A tyrosine on one of the target's strands meets the starting antibody twice, through its backbone and through packing. The target is a Trafficking protein particle complex subunit 13 N-terminal domain-containing protein from Rubroshorea leprosula. Every structure and binding effect here is computed, not measured.

Target: MGLSGLLVLPQSFGAIYLGETFCSYISINNSSNYEVRDIIIKAEIQTERQRILLLDTSKSPVESIRAGGRYDFIVEHDVKELGAHTPVCTALYNDGDGERKYLPQFFKFIVSNPLSVRTKVRAVKVG

Starting antibody Fv: VH: EVQLVESGGGLVQPGGSLRLSCAASGFTISDESMSWVRQAPGKGLEWVSVITWGGYTRYADSVKGRFTISRHNSKNTLYLQMNSLRAEDTAVYYCARLSLGLDVWGQGTTVTVSS VL: DIVMTQSPSFLSASVGDRVTITCRASQGNIFDALAWYQQKPGKAPKLLIYAASILYSGVPSRFSGSGSGTEFTLTISSLQPEDFATYYCQQFDTSLRLTFGQGTKLEIK

Co-folded model of the target and the binder:
């Protein structure tokens, strides 16, 4: 048993509109009965057009997460593309035996055009 | 644009050594996980090695102890040092970026191990 | 090590056919950390599908992926002439061993 991840989205409706800001808590939980150490985390979003780096802690690793503990952070991205977006959060860590483990977690949200809603909706003004 | 270009392949005798290079452009190699994958003539894809964005490395059992993956960050270049080469190491060697899967591939460089 | 076994190893089909290729992990829970690749002779592989079911950018919608855990499927809903190629699945588990299936060669009937 090792780390597990929980992505907490600020949007409760399942859709994010063009021009809005994707903002999420990401919680990495150590649900094992032992400490994990030397954790590095990379968070990014894959779109149809590009990869967008949100966080990379490789130069400032999390030293440890106690048994039952957690590490939380916030990621943000101003959405400028339509369609499927795949946030990926990847962790590397040493488990109790010192073996290096790799944990990728994939998430998905869809960005829609608010239509011509239009120039009067905040999605229009976010570039 | 994102691009990978392999070089350093050639003909080498059994027991010999060869170093493959993979020049990356359009992204910073030290921020990424990178992999070598090979394909023997007429055969399927075989994973060889990986180096993660944090510098951790792994190797397929068939090459462990003989091959070393490394990178030179200021040159934005990935390497595969191949020692104690065997006939079964004959293949096209690809470098690839590991992100969602292997999303960017080079065109490959051919290594032939023959007396 | 997890062994990825593809079925069938060879498939003959006609343009317009629906084609299904299966990939099975020998052990472990790989969740959705599975990718599918297409390779044509003399060329590098191309990523088709990642996270078991998500189409990579630029891949035609006739390709789809499904499955989780230990059994995964690539489907081509209506085969086109450019789809004749060899297809590979690949997994990467928590031990970071990027194991490929043996491949499935898809040929024109």

Numbering is sequential along each chain. Antibody residues carry HC (heavy chain) or LC (light chain); untagged residues, like that tyrosine, Tyr102, are the target's. Each round edits the current lead and is compared with it.

## Round 1

Problem: HC Trp53 in CDR-H2 lies against Ile40, Ile41, Lys42, Thr90 and Leu92 and hydrogen-bonds to Asp56. LC Thr94 in CDR-L3 pairs backbones with Tyr102. Predict how HC Trp53Asn plus LC Thr94Val affects complex formation.

Solution: It is predicted to be strongly disfavoured, and no reliable pose emerges. Asparagine may be too small and polar for that patch, but the two edits cannot be separated.

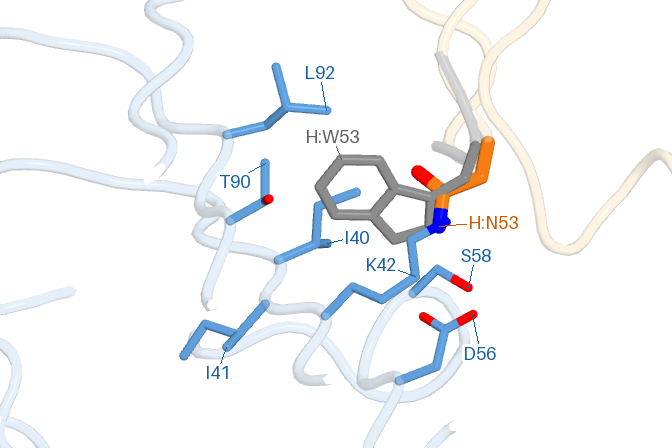
HC Trp53Asn laid onto the earlier pose near Ile40, Lys42 and Leu92, with the old side chain gray, the new orange and target residues blue. Each close-up shows one of several predicted models, with close polar atoms joined by dashes; the description keeps to bonds found in a majority of the models.

## Round 2

Problem: HC Ser33 in CDR-H1 makes no steady contact. After HC Ser33Asp, does predicted binding go down?

Solution: No, it goes up, and this becomes the current lead. The aspartate packs against Tyr102 and hydrogen-bonds to it, probably because a carboxylate reaches farther than serine's hydroxyl.

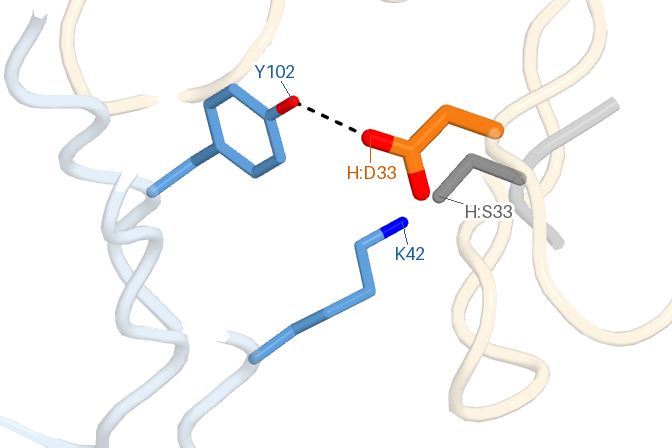
HC Ser33Asp with Lys42 and Tyr102.

## Round 3

Problem: LC Ser95 in CDR-L3 grazes Glu99, Arg100 and Lys101. Is LC Ser95Lys predicted to bind more strongly?

Solution: No, it appears comparable and is not kept. Lysine rests against Glu99 without a salt bridge; the basic neighbours may offset any attraction.

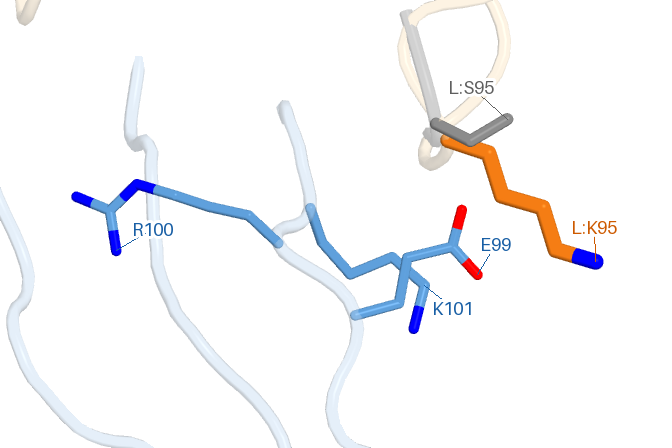
LC Ser95Lys with Glu99, Arg100 and Lys101.

## Round 4

Problem: LC Ser57 in CDR-L2 only brushes the loop residue Glu48. Should LC Ser57Gly go into affinity maturation?

Solution: It is optional, since predicted binding is unaffected, and the current lead stays. Glycine makes no steady contact, suggesting that this touch contributes little.

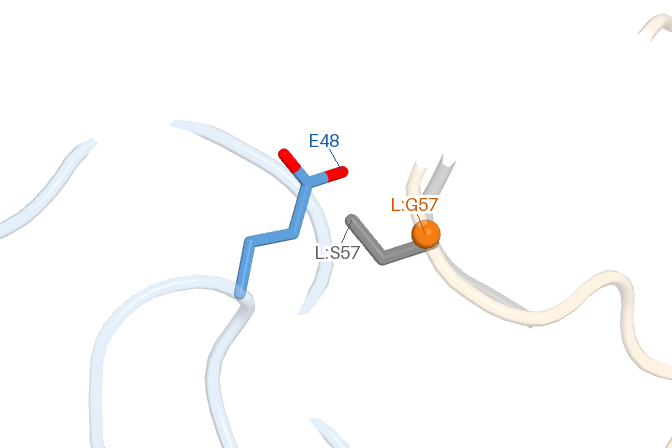
LC Ser57Gly with Glu48.

## Round 5

Problem: LC Phe92 in CDR-L3 has no lasting target contact. What does LC Phe92Leu do to complex formation?

Solution: Complex formation is predicted to be favoured, and the edit joins the current lead. Leucine packs on Tyr102. Elsewhere, HC Leu100 trades Gln46 for Pro104 and HC Asp103 gains a salt bridge to Arg51, so the smaller side chain may let the interface settle differently.

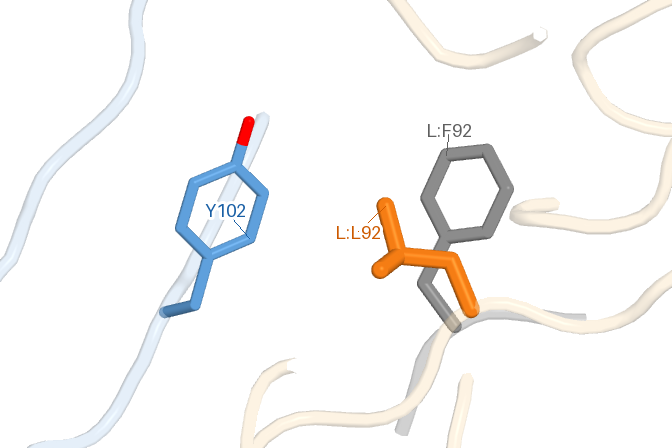
LC Phe92Leu with Tyr102.

## Round 6

Problem: HC Glu32 in CDR-H1 forms salt bridges with Lys42 and Arg51, close to the like-charged Glu44. Does HC Glu32Asp lower predicted binding?

Solution: No, it stays level, and the edit is left out. Aspartate keeps both bridges, so charge probably matters more than length.

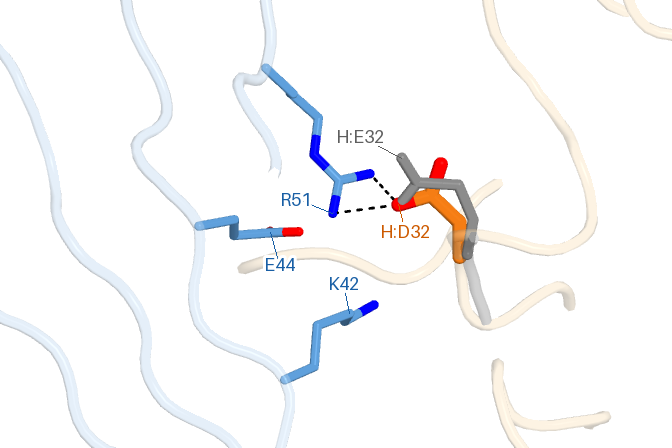
HC Glu32Asp with Lys42, Glu44 and Arg51.

## Round 7

Problem: HC Arg97 in CDR-H3 lies against the like-charged Arg51, and LC Ser95 now hydrogen-bonds to Glu99. Is HC Arg97Lys with LC Ser95Thr predicted to bind more strongly?

Solution: No, it appears comparable, and neither edit is kept. The lysine makes no steady contact, and the threonine leans on Lys101. Arg51 gains a salt bridge with HC Asp31 but loses one with HC Asp103, perhaps an even trade.

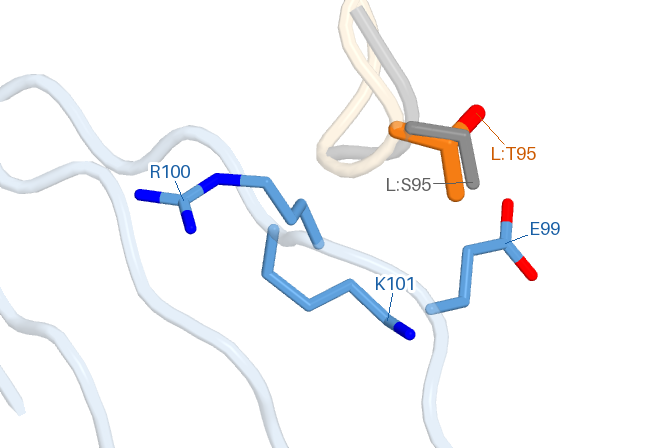
LC Ser95Thr with Glu99, Arg100 and Lys101.

## Round 8

Problem: HC Leu98 in CDR-H3 lightly touches Arg51 and Tyr102. Does HC Leu98Arg belong in affinity maturation?

Solution: No, it is predicted to undermine binding severely. Arginine packs on Tyr102 and hydrogen-bonds to it, while HC Asp33 and HC Thr52 lose their packing there. Enclosing a long cation near Arg51 may cost more than the new bond returns.

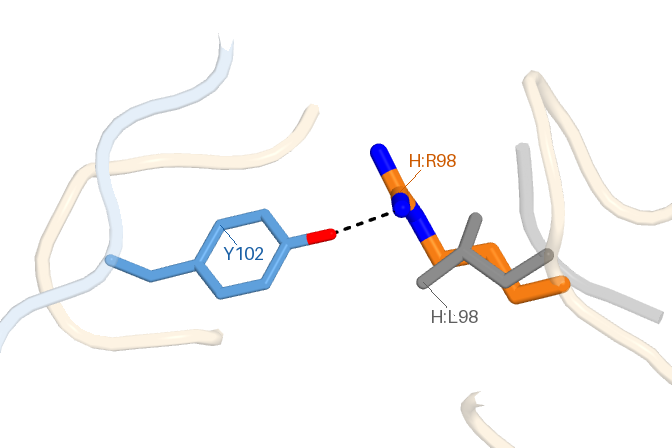
HC Leu98Arg with Tyr102.

## Round 9

Problem: HC Arg97 still abuts Arg51, while LC Asp32 in CDR-L1 has no steady partner. Predict the effect of HC Arg97Gly plus LC Asp32Gln.

Solution: Complex formation is predicted to be unaffected, so the current lead stands. Glycine leaves Arg51, HC Leu98 packs there instead, and glutamine skims Phe106. Relieved repulsion brings no evident gain, though the paired edit could mask one.

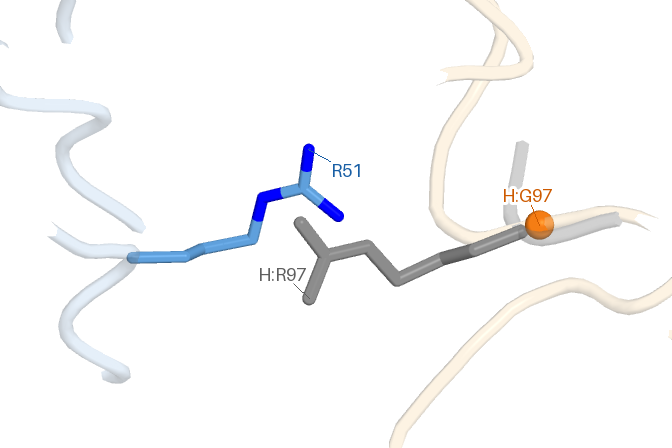
HC Arg97Gly with Arg51.

## Round 10

Problem: HC Trp53 covers the patch from Ile40 to Leu92 and hydrogen-bonds to Asp56. After HC Trp53Phe, does predicted binding fall?

Solution: No, it holds level, and tryptophan stays. Phenylalanine keeps the packing without the hydrogen bond. Aromatic coverage is probably what counts, which would also fit round 1.

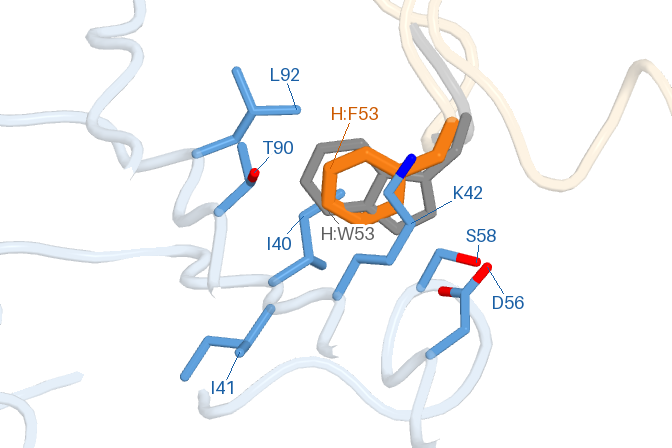
HC Trp53Phe with Ile40, Ile41, Lys42, Asp56, Thr90 and Leu92.

## Round 11

Problem: LC Leu96 in CDR-L3 packs against Tyr102. Is LC Leu96Arg expected to bind more strongly?

Solution: No, it is predicted to bind far more weakly and is dropped. Arginine still touches Tyr102, but HC Asp33 and HC Thr52 again lose their packing on it. This pocket seems to suit a compact nonpolar group better than a long charged one.

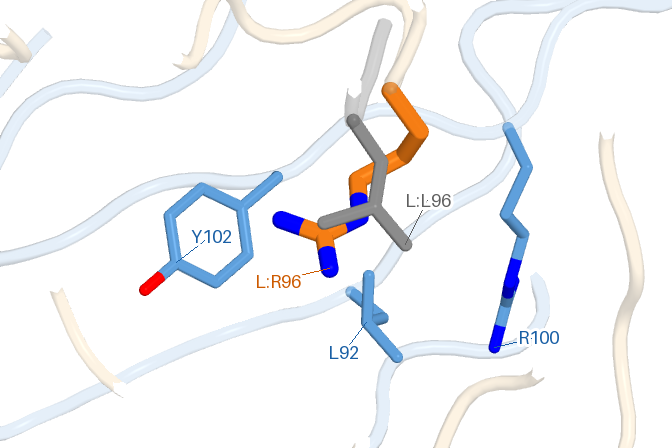
LC Leu96Arg with Leu92, Arg100 and Tyr102.

## Round 12

Problem: HC Asp31 in CDR-H1 hydrogen-bonds through its backbone to Lys42 and sits near the like-charged Asp56. Should HC Asp31His be taken forward?

Solution: It is optional, with no predicted change in binding, and is not adopted. Histidine removes the charge conflict and touches Leu53. The backbone bond survives and may be this position's main contribution.

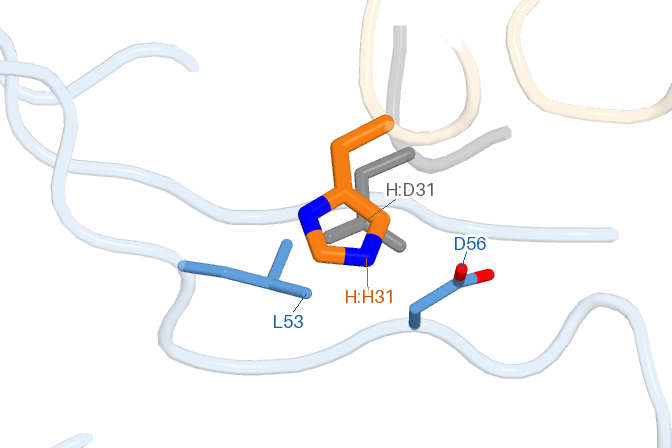
HC Asp31His with Leu53 and Asp56.

## Round 13

Problem: HC Arg58 in CDR-H2 forms a salt bridge with Glu99. How does HC Arg58Tyr affect complex formation?

Solution: No effect is predicted, and arginine remains. Tyrosine packs on Glu99 and hydrogen-bonds to the Arg100 backbone, plausibly replacing the bridge. HC Asp33 and HC Thr52 lose their Tyr102 packing here too, so that loss alone cannot explain rounds 8 and 11.

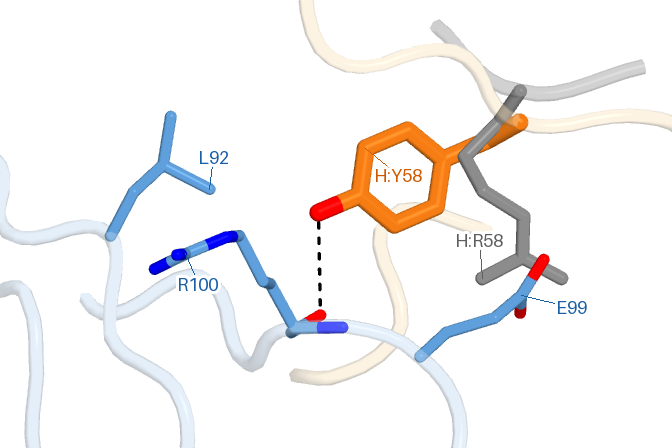
HC Arg58Tyr with Leu92, Glu99 and Arg100.

## Round 14

Problem: LC Thr94 shares a backbone hydrogen bond with Tyr102. Does predicted binding go down with LC Thr94Ala?

Solution: No, it stays level, and the current lead is unchanged. Alanine keeps the bond, which needs no side chain. This points toward HC Trp53Asn in round 1, although valine remains untested alone.

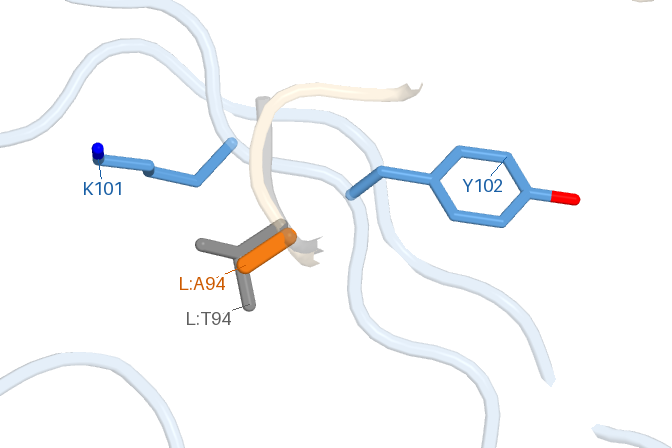
LC Thr94Ala with Lys101 and Tyr102.

## Round 15

Problem: HC Arg58 is still paired with Glu99. Is HC Arg58Trp predicted to bind more strongly?

Solution: No, it appears weaker and is set aside. Tryptophan packs on Leu92 and Arg100 but leaves Glu99. Arginine and tyrosine both engage Glu99 and make a polar bond, which extra nonpolar contact apparently cannot replace.

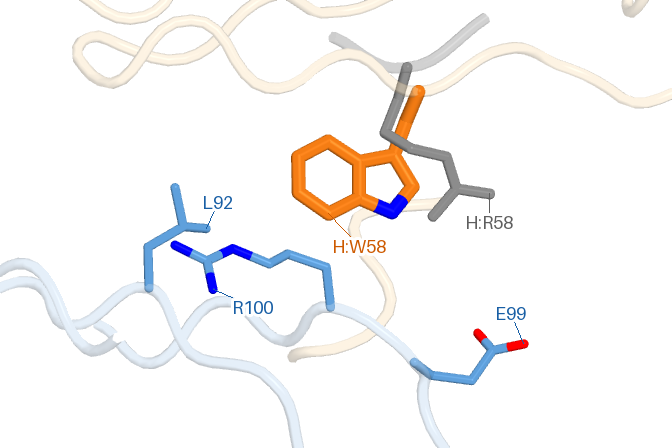
HC Arg58Trp with Leu92, Glu99 and Arg100.

## Round 16

Problem: HC Thr52 in CDR-H2 packs on Leu92 and Tyr102. HC Ser99 in CDR-H3 hydrogen-bonds to Glu44, Gln46 and Arg51. Should HC Thr52Ser plus HC Ser99Phe go into affinity maturation?

Solution: Yes, the pair is predicted to boost binding and becomes the current lead. The new serine only grazes Leu92, while phenylalanine lies across Glu44, Gln46, Arg51 and Val88. Long polar side chains have nonpolar stems that can support a ring, although neither edit is tested alone.

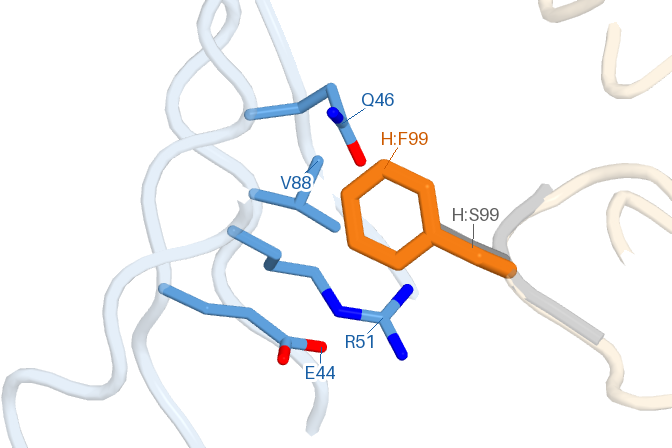
HC Ser99Phe with Glu44, Gln46, Arg51 and Val88.

## What the target wants

The best design carries HC Ser33Asp, HC Thr52Ser, HC Ser99Phe and LC Phe92Leu. Its modelled interface is confident, and it is predicted to bind far better than the start.

Final antibody: VH: EVQLVESGGGLVQPGGSLRLSCAASGFTISDEDMSWVRQAPGKGLEWVSVISWGGYTRYADSVKGRFTISRHNSKNTLYLQMNSLRAEDTAVYYCARLFLGLDVWGQGTTVTVSS VL: DIVMTQSPSFLSASVGDRVTITCRASQGNIFDALAWYQQKPGKAPKLLIYAASILYSGVPSRFSGSGSGTEFTLTISSLQPEDFATYYCQQLDTSLRLTFGQGTKLEIK

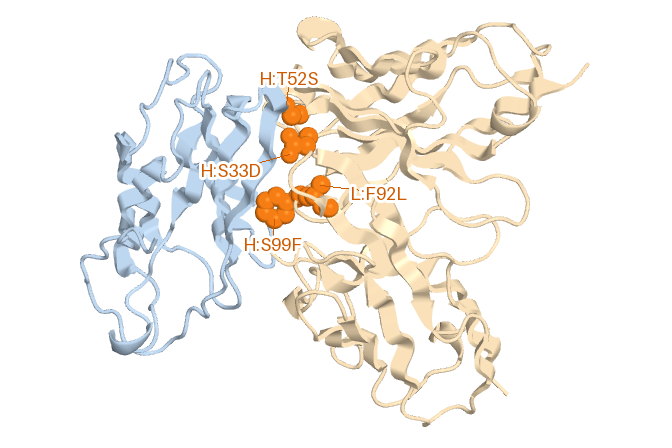
The whole final complex, with the target pale blue, the antibody pale orange and side chains that differ from the start as orange spheres.

The predictions favour surrounding Tyr102 with a hydrogen-bonding HC Asp33, compact nonpolar LC Leu92 and LC Leu96, and a backbone bond from LC position 94. They favour an aromatic at HC 53 over the Ile40 and Leu92 patch and, together with HC Ser52, a phenylalanine at HC 99 over Gln46 and Val88. Either acid at HC 32 suits Arg51, and arginine or tyrosine at HC 58 suits Glu99.

They disfavour arginine at HC 98 or LC 96, tryptophan at HC 58 and, less certainly, a small polar residue at HC 53. The edits tried at HC 31, HC 97, LC 32, LC 57 and LC 95 make little predicted difference.